# Substitutions in a 72-residue minibinder against a DUF2911 domain-containing protein

The target is a DUF2911 domain-containing protein from Acidobacteriota; the sequence shown may be one domain of it.

Target sequence: MMGAPLNRLMAVMAVLTAVSAAQQAATSSSASASGSSASSSTATCSLEDGKELYVRYNAIPASKERIVNGKPFTPGGSPMTLFTETKLGFGNSTIPVGAYSLYAIPGKDHWTLVVNKNVTAGSAYDERQDLARGPMETAQVSDPGSTLDIAFAHVGPRCTLRIYFGKSASFADFMEK

Starting binder sequence: MESEEEIRRAFRQVLLSTEIPDPEALQQFFEILARYREGEGDPDELRRLADQIENPSLKQIALRMVDNAEAQ

The two are predicted to dock like this:
Amino acid sequence: MMGAPLNRLMAVMAVLTAVSAAQQAATSSSASASGSSASSSTATCSLEDGKELYVRYNAIPASKERIVNGKPFTPGGSPMTLFTETKLGFGNSTIPVGAYSLYAIPGKDHWTLVVNKNVTAGSAYDERQDLARGPMETAQVSDPGSTLDIAFAHVGPRCTLRIYFGKSASFADFMEK
Amino acid sequence: MESEEEIRRAFRQVLLSTEIPDPEALQQFFEILARYREGEGDPDELRRLADQIENPSLKQIALRMVDNAEAQ
Repeated sequence: MMGAPLNRLMAVMAVLTAVSAAQQAATSSSASASGSSASSSTATCSLEDGKELYVRYNAIPASKERIVNGKPFTPGGSPMTLFTETKLGFGNSTIPVGAYSLYAIPGKDHWTLVVNKNVTAGSAYDERQDLARGPMETAQVSDPGSTLDIAFAHVGPRCTLRIYFGKSASFADFMEK
Repeated sequence: MESEEEIRRAFRQVLLSTEIPDPEALQQFFEILARYREGEGDPDELRRLADQIENPSLKQIALRMVDNAEAQ
């Protein structure tokens, strides 16, 4: 039975391509006039029990900002925001149901993802409010997109957050608890 | 009784709107959501918590969750 993998690949490729293009176009066309959260995009992970995680972010052009080692990545001047309907394992920590800021901190060998309790709009990163930290796997992308693209990959209880920005790709796992 | 998908669609729309709700309203809402998802908490207490939410949209969605919990 060789048809199922090919059919899934075709459907996934078509769905991913269409969804990414439509999502970026719709988000860009509706809100691109302001330098603060005027244009936002959403990544969603739907778990098998129907509970969901959401990440909202500014889908900025990759040409507009650069990755700086040691500096929290705040695309468009704001952190990404995580909302979770379920308790999550991340690194050695548990993340309760709630809303959190996400800071990706680039490093020489790997990145660190920080889950932070402060979701006040316009506030600076305050590491005293960190709830959890964990490593991000990194990779280089040979055919990079033109904008920041954040997505989830869902397998069983795992939601893998994927951050694509220019030639950089970084990944972190959230596990439903 | 309102379906779980209708309630989720409602709060997803608020959480992902142009302006993120203030942190206190978010904390209050997610505390109620957590108890609602677990089937825990006295509905009368949950209603008092929901009434404290100053964000109108999140308050109304929280009250819809409490109404579902009372109907069970």

The structures and the effects described here were all computed, each effect being judged from how a structure prediction model rated the interface, and nothing was measured.

1. The first design carried the substitution L26Y. L26 sat on the binder's second helix, where its side chain packed on A99, a small residue on a target strand. Tyrosine is larger, and it adds an aromatic ring and a polar hydroxyl. The design ranked far worse than the starting binder, which remained the working design. The model could not place the variant with confidence, so there were no new contacts to read. A likely reason is size: a leucine that fits against a small alanine may leave little room for a bulky ring.

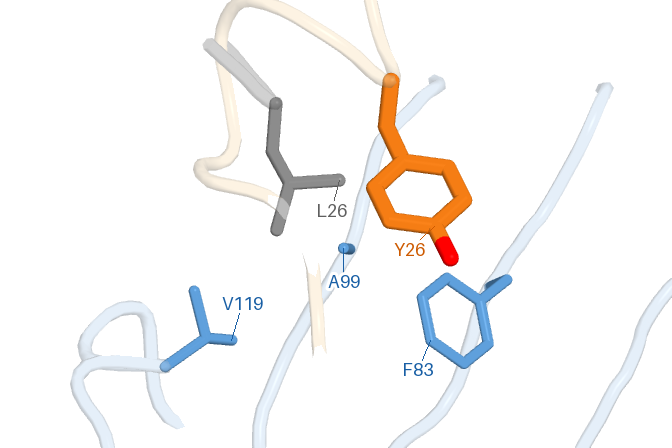
Close-up of L26Y, with the old side chain in gray, the new one in orange, and the target's F83, A99 and V119 in blue. The close-ups each come from a single predicted structure, whose polar contacts are dashed; the text follows the consensus of the predictions, so the two can differ.

2. The next substitution was L15T, on the binder's first helix. L15 did two things in the working design: its side chain packed on the target's F83, and its backbone hydrogen-bonded to the target's R56. Only the side chain changes here, from a greasy leucine to a shorter, more polar threonine. The substitution was predicted to destabilize the complex by a large margin, and the working design stayed as it was. No reliable placement of the binder emerged. Threonine probably offered too little nonpolar surface to cover the phenylalanine.

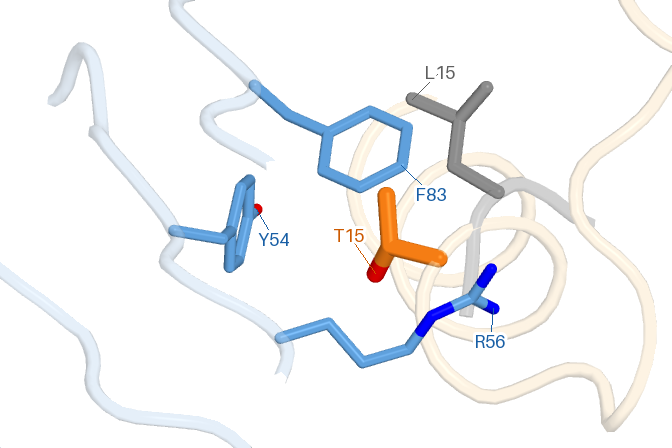
Close-up of L15T, with the target's Y54, R56 and F83 drawn.

3. R8I replaced a charged residue near the start of helix 1. R8 was a busy side chain: it hydrogen-bonded to the backbone of the target's G50, packed on E52 and E85, and formed a salt bridge with E85. Isoleucine is nonpolar and cannot carry a charge. By the model, this design was far less likely to bind, and it was set aside. The binder shifted on the target, leaving I8 with only a slight contact to E85. The binder's R12 picked up a hydrogen bond to the backbone of G50, another to Y54, and packing on E52, but it let go of T44, while F11 lost its packing on E85. The probable cause is the missing positive charge beside acidic E52 and E85, which R12's new contacts did not make up for.

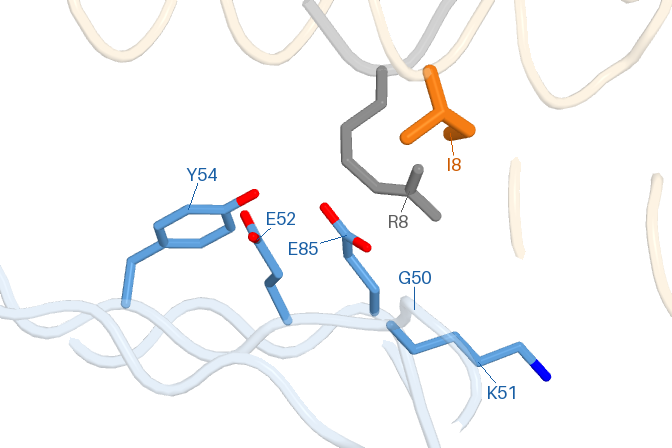
Close-up of R8I, with the target's G50, K51, E52, Y54 and E85 drawn.

4. R8A went to the same position in the unchanged working design, so the arginine's contacts with G50, E52 and E85 were again at stake. Alanine, like isoleucine, is uncharged, but it is much smaller. The outcome was again a far worse ranking, and R8 was kept. This time the model gave no dependable pose at all. With a small and a larger nonpolar residue both predicted to do badly, the loss of charge and hydrogen bonding is a more likely explanation than size alone.

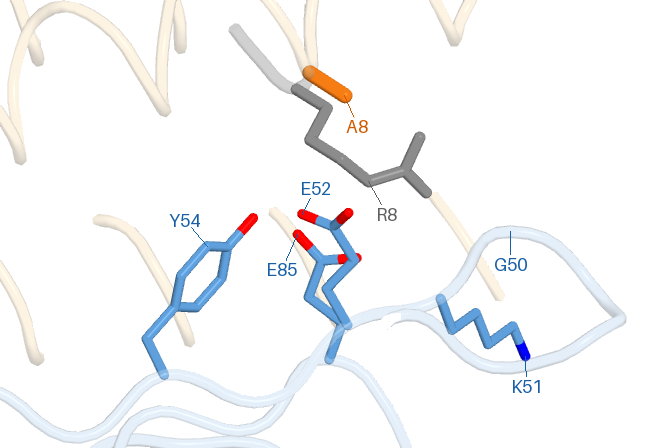
Close-up of R8A, with the target's G50, K51, E52, Y54 and E85 drawn.

5. F30A turned to the middle of helix 2. F30 packed on four target residues, F83, V97, G98 and A99, making it one of the broadest nonpolar contacts in the working design. Alanine keeps the nonpolar character but removes the whole ring. The substitution was expected to reduce affinity greatly, and the working design did not change. The binder could no longer be positioned with confidence. The simplest inference is that alanine was too small to fill the space the ring had occupied.

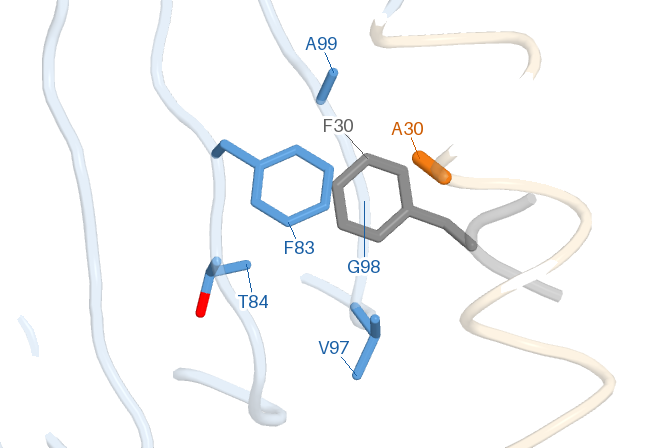
Close-up of F30A, with the target's F83, T84, V97, G98 and A99 drawn.

6. F30Y tried the opposite kind of change at that position. The ring that packed on F83, V97, G98 and A99 is retained, and a single hydroxyl is added. The model nevertheless ranked this design far worse, and F30 stayed in place. Once more, no trustworthy pose came out. The hydroxyl may have been poorly suited to such nonpolar surroundings. Taken with F30A, the result suggests that the position needs a ring, and one without an added polar group.

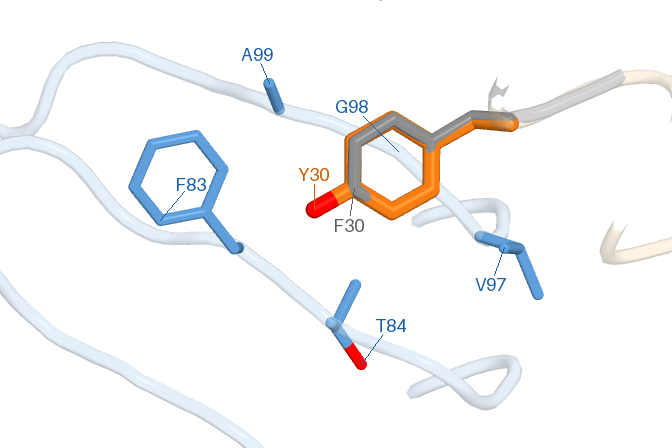
Close-up of F30Y, with the variant laid onto the earlier design's pose and the target's F83, T84, V97, G98 and A99 drawn.

7. E19M lay in the loop between the first two helices. E19 was at the edge of the interface, making only marginal contact with the target's R56. Methionine swaps its negative charge for a flexible, nonpolar side chain. The complex was predicted to be strongly destabilized, so E19 was retained. The model did not settle on a pose for the variant. Losing a negative charge near a positively charged arginine could have contributed, but so slight a contact does not explain so large an effect.

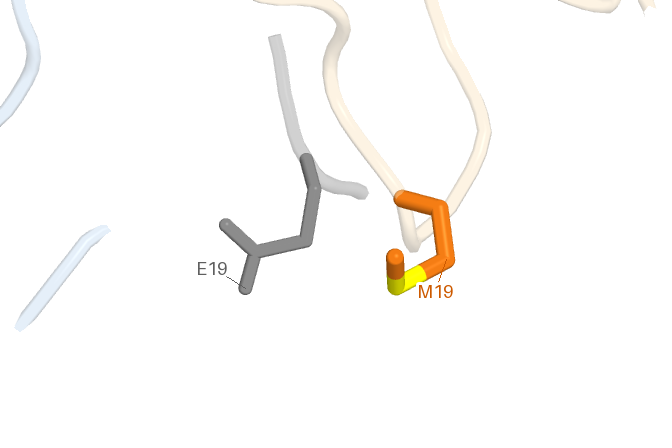
Close-up of E19M, with the variant laid onto the earlier design's pose; no target residue is close enough to be drawn.

8. P23V changed the beginning of helix 2. P23 packed on V119 and T120, two residues in a target loop. Valine is also nonpolar and of similar size, but it lacks proline's ring, which ties the side chain back to the backbone. This design ranked far worse, and the proline was kept. No confident arrangement was found, so the fate of the V119 and T120 contacts is unknown. Since valine could in principle pack on the same loop, the contacts alone do not account for the result; the loss of proline's rigidity is one possibility.

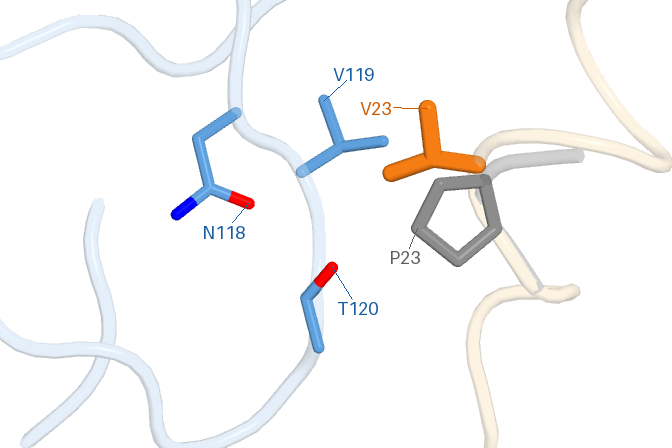
Close-up of P23V, with the target's N118, V119 and T120 drawn.

9. R37K was a conservative substitution near the end of helix 2. R37 formed a salt bridge with the target's E85, the same acidic residue that R8 engaged. Lysine keeps the positive charge but ends in a smaller charged group. By the model, the variant was far less likely to bind, and the working design carried on with R37. Its pose could not be trusted. Because the charge was preserved, charge alone cannot explain the drop, and the contacts offer no clear alternative.

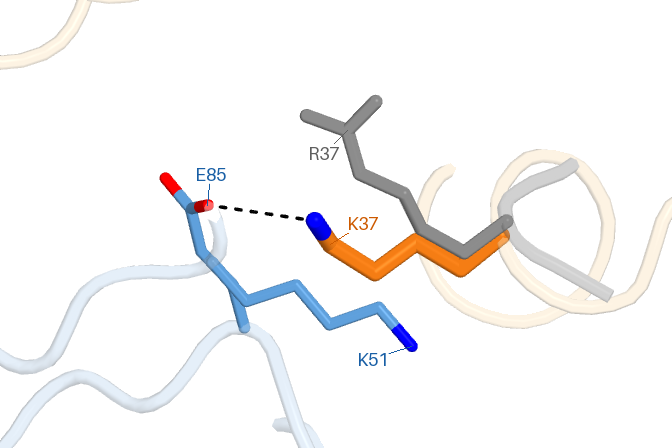
Close-up of R37K, with the target's K51 and E85 drawn.

10. R37W tested a very different side chain in the same place. The salt bridge to E85 was again the contact at risk, since tryptophan is large, aromatic and uncharged. The substitution was expected to reduce affinity by a wide margin, and it was not carried forward. Here the model did show new contacts: W37 packed on the target's K51. Meanwhile, R8 lost its packing on E52, and R12 lost both its hydrogen bond to T44 and its packing there. The new packing apparently did not compensate for the lost salt bridge and the weakened contacts of the neighboring arginines.

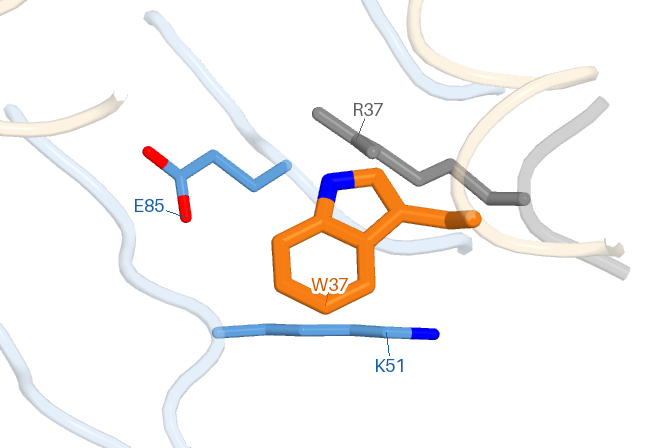
Close-up of R37W, with the target's K51 and E85 drawn.

11. I20L changed the loop leading into helix 2. I20 packed on two residues of the target's strands, T81 and F83. Leucine has the same number of atoms and is just as nonpolar, but it branches at a different point. This design ranked better, and it became the working design, with L20 carried forward. L20 kept its packing on F83 and gave up T81. Elsewhere, L26 gained packing on V119, while R12 lost its packing on T44. The added L26 contact may have helped, though the mix of gains and losses leaves the cause uncertain.

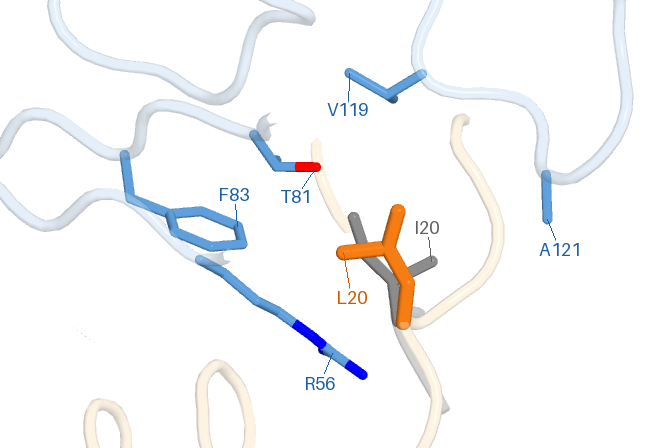
Close-up of I20L, with the target's R56, T81, F83, V119 and A121 drawn.

12. L15F returned to helix 1, now in the background containing L20. L15 still packed on F83, with its backbone hydrogen-bonded to R56. Phenylalanine is nonpolar like leucine, but bulkier and aromatic. It was predicted to destabilize the complex severely, and L15 remained. The model offered no firm pose. Greater bulk is the likely problem. Alongside L15T, this suggests that the position favors a nonpolar side chain of about leucine's size.

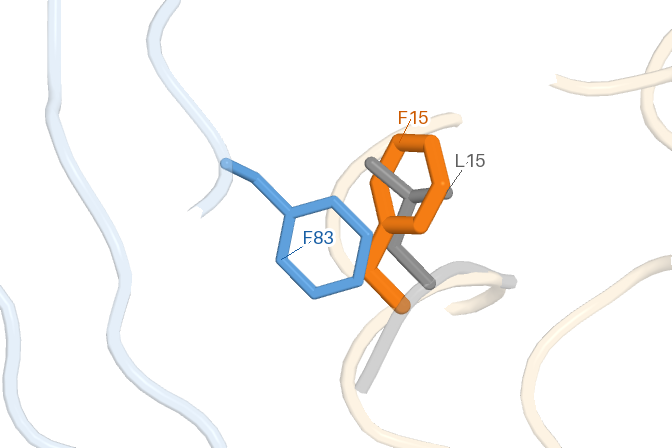
Close-up of L15F, with the variant laid onto the earlier design's pose and the target's F83 drawn.

13. F11Y added one hydroxyl to a ring on helix 1. F11 packed on the target's E85, an acidic loop residue. The substitution was expected to enhance affinity, and the design replaced its predecessor as the working design, now with both L20 and Y11. Y11 kept the packing on E85 and added a hydrogen bond to it. R8 gained a salt bridge with E52 and a hydrogen bond to Y54 but lost its packing on E85, and F30 lost its packing on A99. A polar group facing a charged partner probably helped, perhaps together with R8's new contacts.

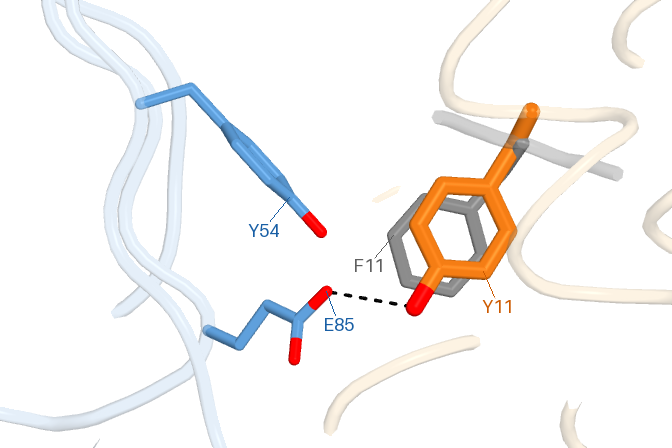
Close-up of F11Y, with the target's Y54 and E85 drawn.

14. Y11H exchanged that new tyrosine for histidine. Y11 was both packing on and hydrogen-bonding to E85. Histidine is also a polar ring, but a smaller one. The design ranked far worse, so Y11 was kept. The variant had no reliable pose. Phenylalanine had been tolerated here without any hydroxyl, so the missing hydrogen bond is unlikely to be the whole story; the smaller ring may simply have packed less well on E85.

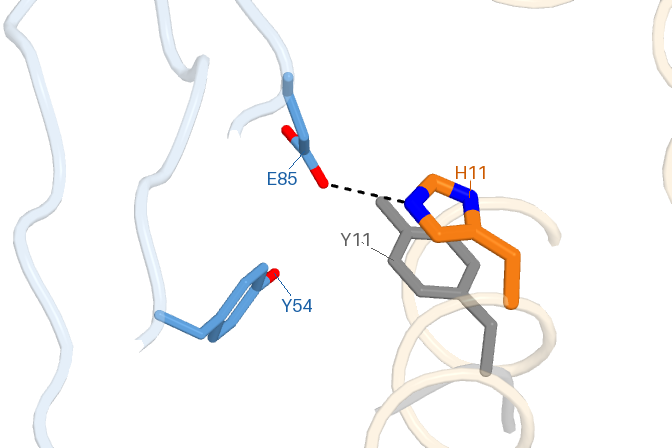
Close-up of Y11H, with the target's Y54 and E85 drawn.

15. E38D shortened an acidic side chain near the end of helix 2. In the working design, E38 formed a salt bridge with the target's K51. Aspartate has the same negative charge on a side chain one carbon shorter. The model ranked the two designs about equally, and E38 was retained. D38 still formed the salt bridge with K51. Keeping the charge was probably enough to preserve the interaction.

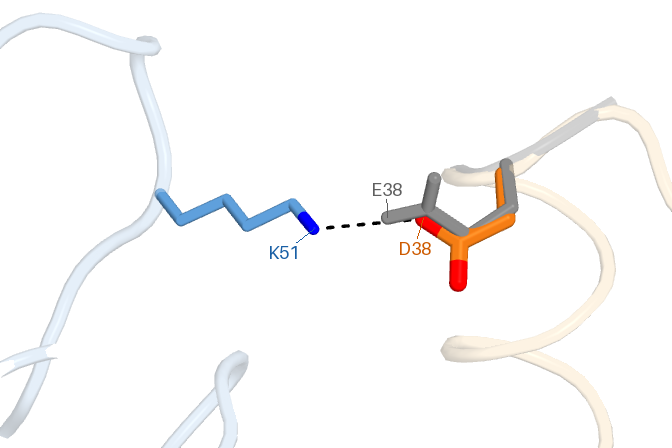
Close-up of E38D, with the old binder laid onto the new pose and the target's K51 drawn.

16. L16R put a charge on helix 1 beside L15. L16 packed on the target's T42, Y54 and F83, and its backbone hydrogen-bonded to S40. Arginine is longer and positively charged. By the model, the design was far less likely to bind, and L16 stayed. The binder shifted, and R16 formed a salt bridge with E52. R12 gained a hydrogen bond to the backbone of G50, packing on E52 and a salt bridge with E85, while R8 lost its hydrogen bond to G50 and both its contacts with E52. The new charged contacts seem not to have repaid the loss of L16's nonpolar packing.

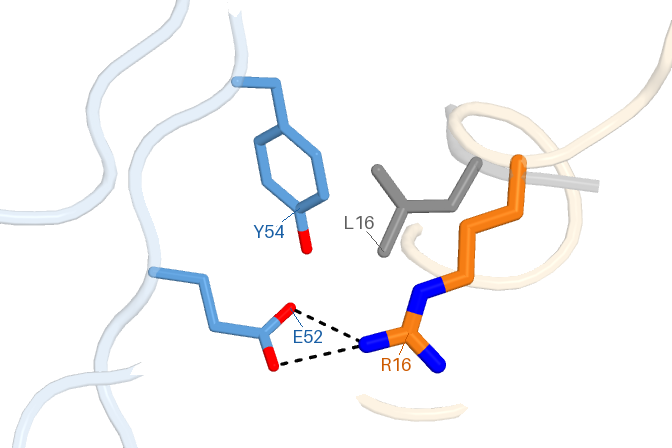
Close-up of L16R, with the old binder laid onto the new pose and the target's E52 and Y54 drawn.

The best design overall was therefore the starting binder with I20L/F11Y. It ranked far better than the start, and its modelled interface was a confident one.

Final binder sequence: MESEEEIRRAYRQVLLSTELPDPEALQQFFEILARYREGEGDPDELRRLADQIENPSLKQIALRMVDNAEAQ

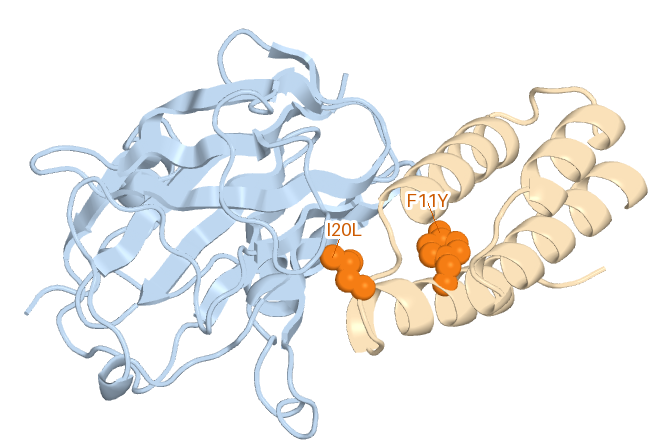
The whole final complex, with the target in pale blue, the binder in pale orange, and the side chains that differ from the start shown as orange spheres.

What this target wants, as far as the predictions go, is a nonpolar core bordered by well-placed charges. Around the target's F83, they favor leucine at binder positions 15, 16 and 20, and phenylalanine at 30, which also reaches V97 and G98. Position 15 tolerated neither a smaller polar residue nor a larger ring, position 16 did not tolerate a charge, and position 30 suffered both from losing its ring and from gaining a hydroxyl. Leucine at 26, against A99 and V119, was favored over tyrosine, and proline at 23, against V119 and T120, over valine.

Around the acidic residues E52 and E85, the predictions favor arginine at position 8; neither nonpolar replacement served. At position 11 they favor a large aromatic ring, with tyrosine ahead of phenylalanine and histidine far behind. At position 38, either acidic residue suited K51. Arginine at 37 was favored over lysine and tryptophan, but its role is unclear, since the final model shows it making no notable contact with the target. Glutamate at 19 is also best left alone, for reasons the contacts do not reveal.

The changes to avoid are those that trim or overfill the nonpolar core, put polar or charged groups into it, or remove the positive charge at position 8. A new contact is not enough by itself: W37 and R16 both made one, and both designs were still predicted to bind far less well.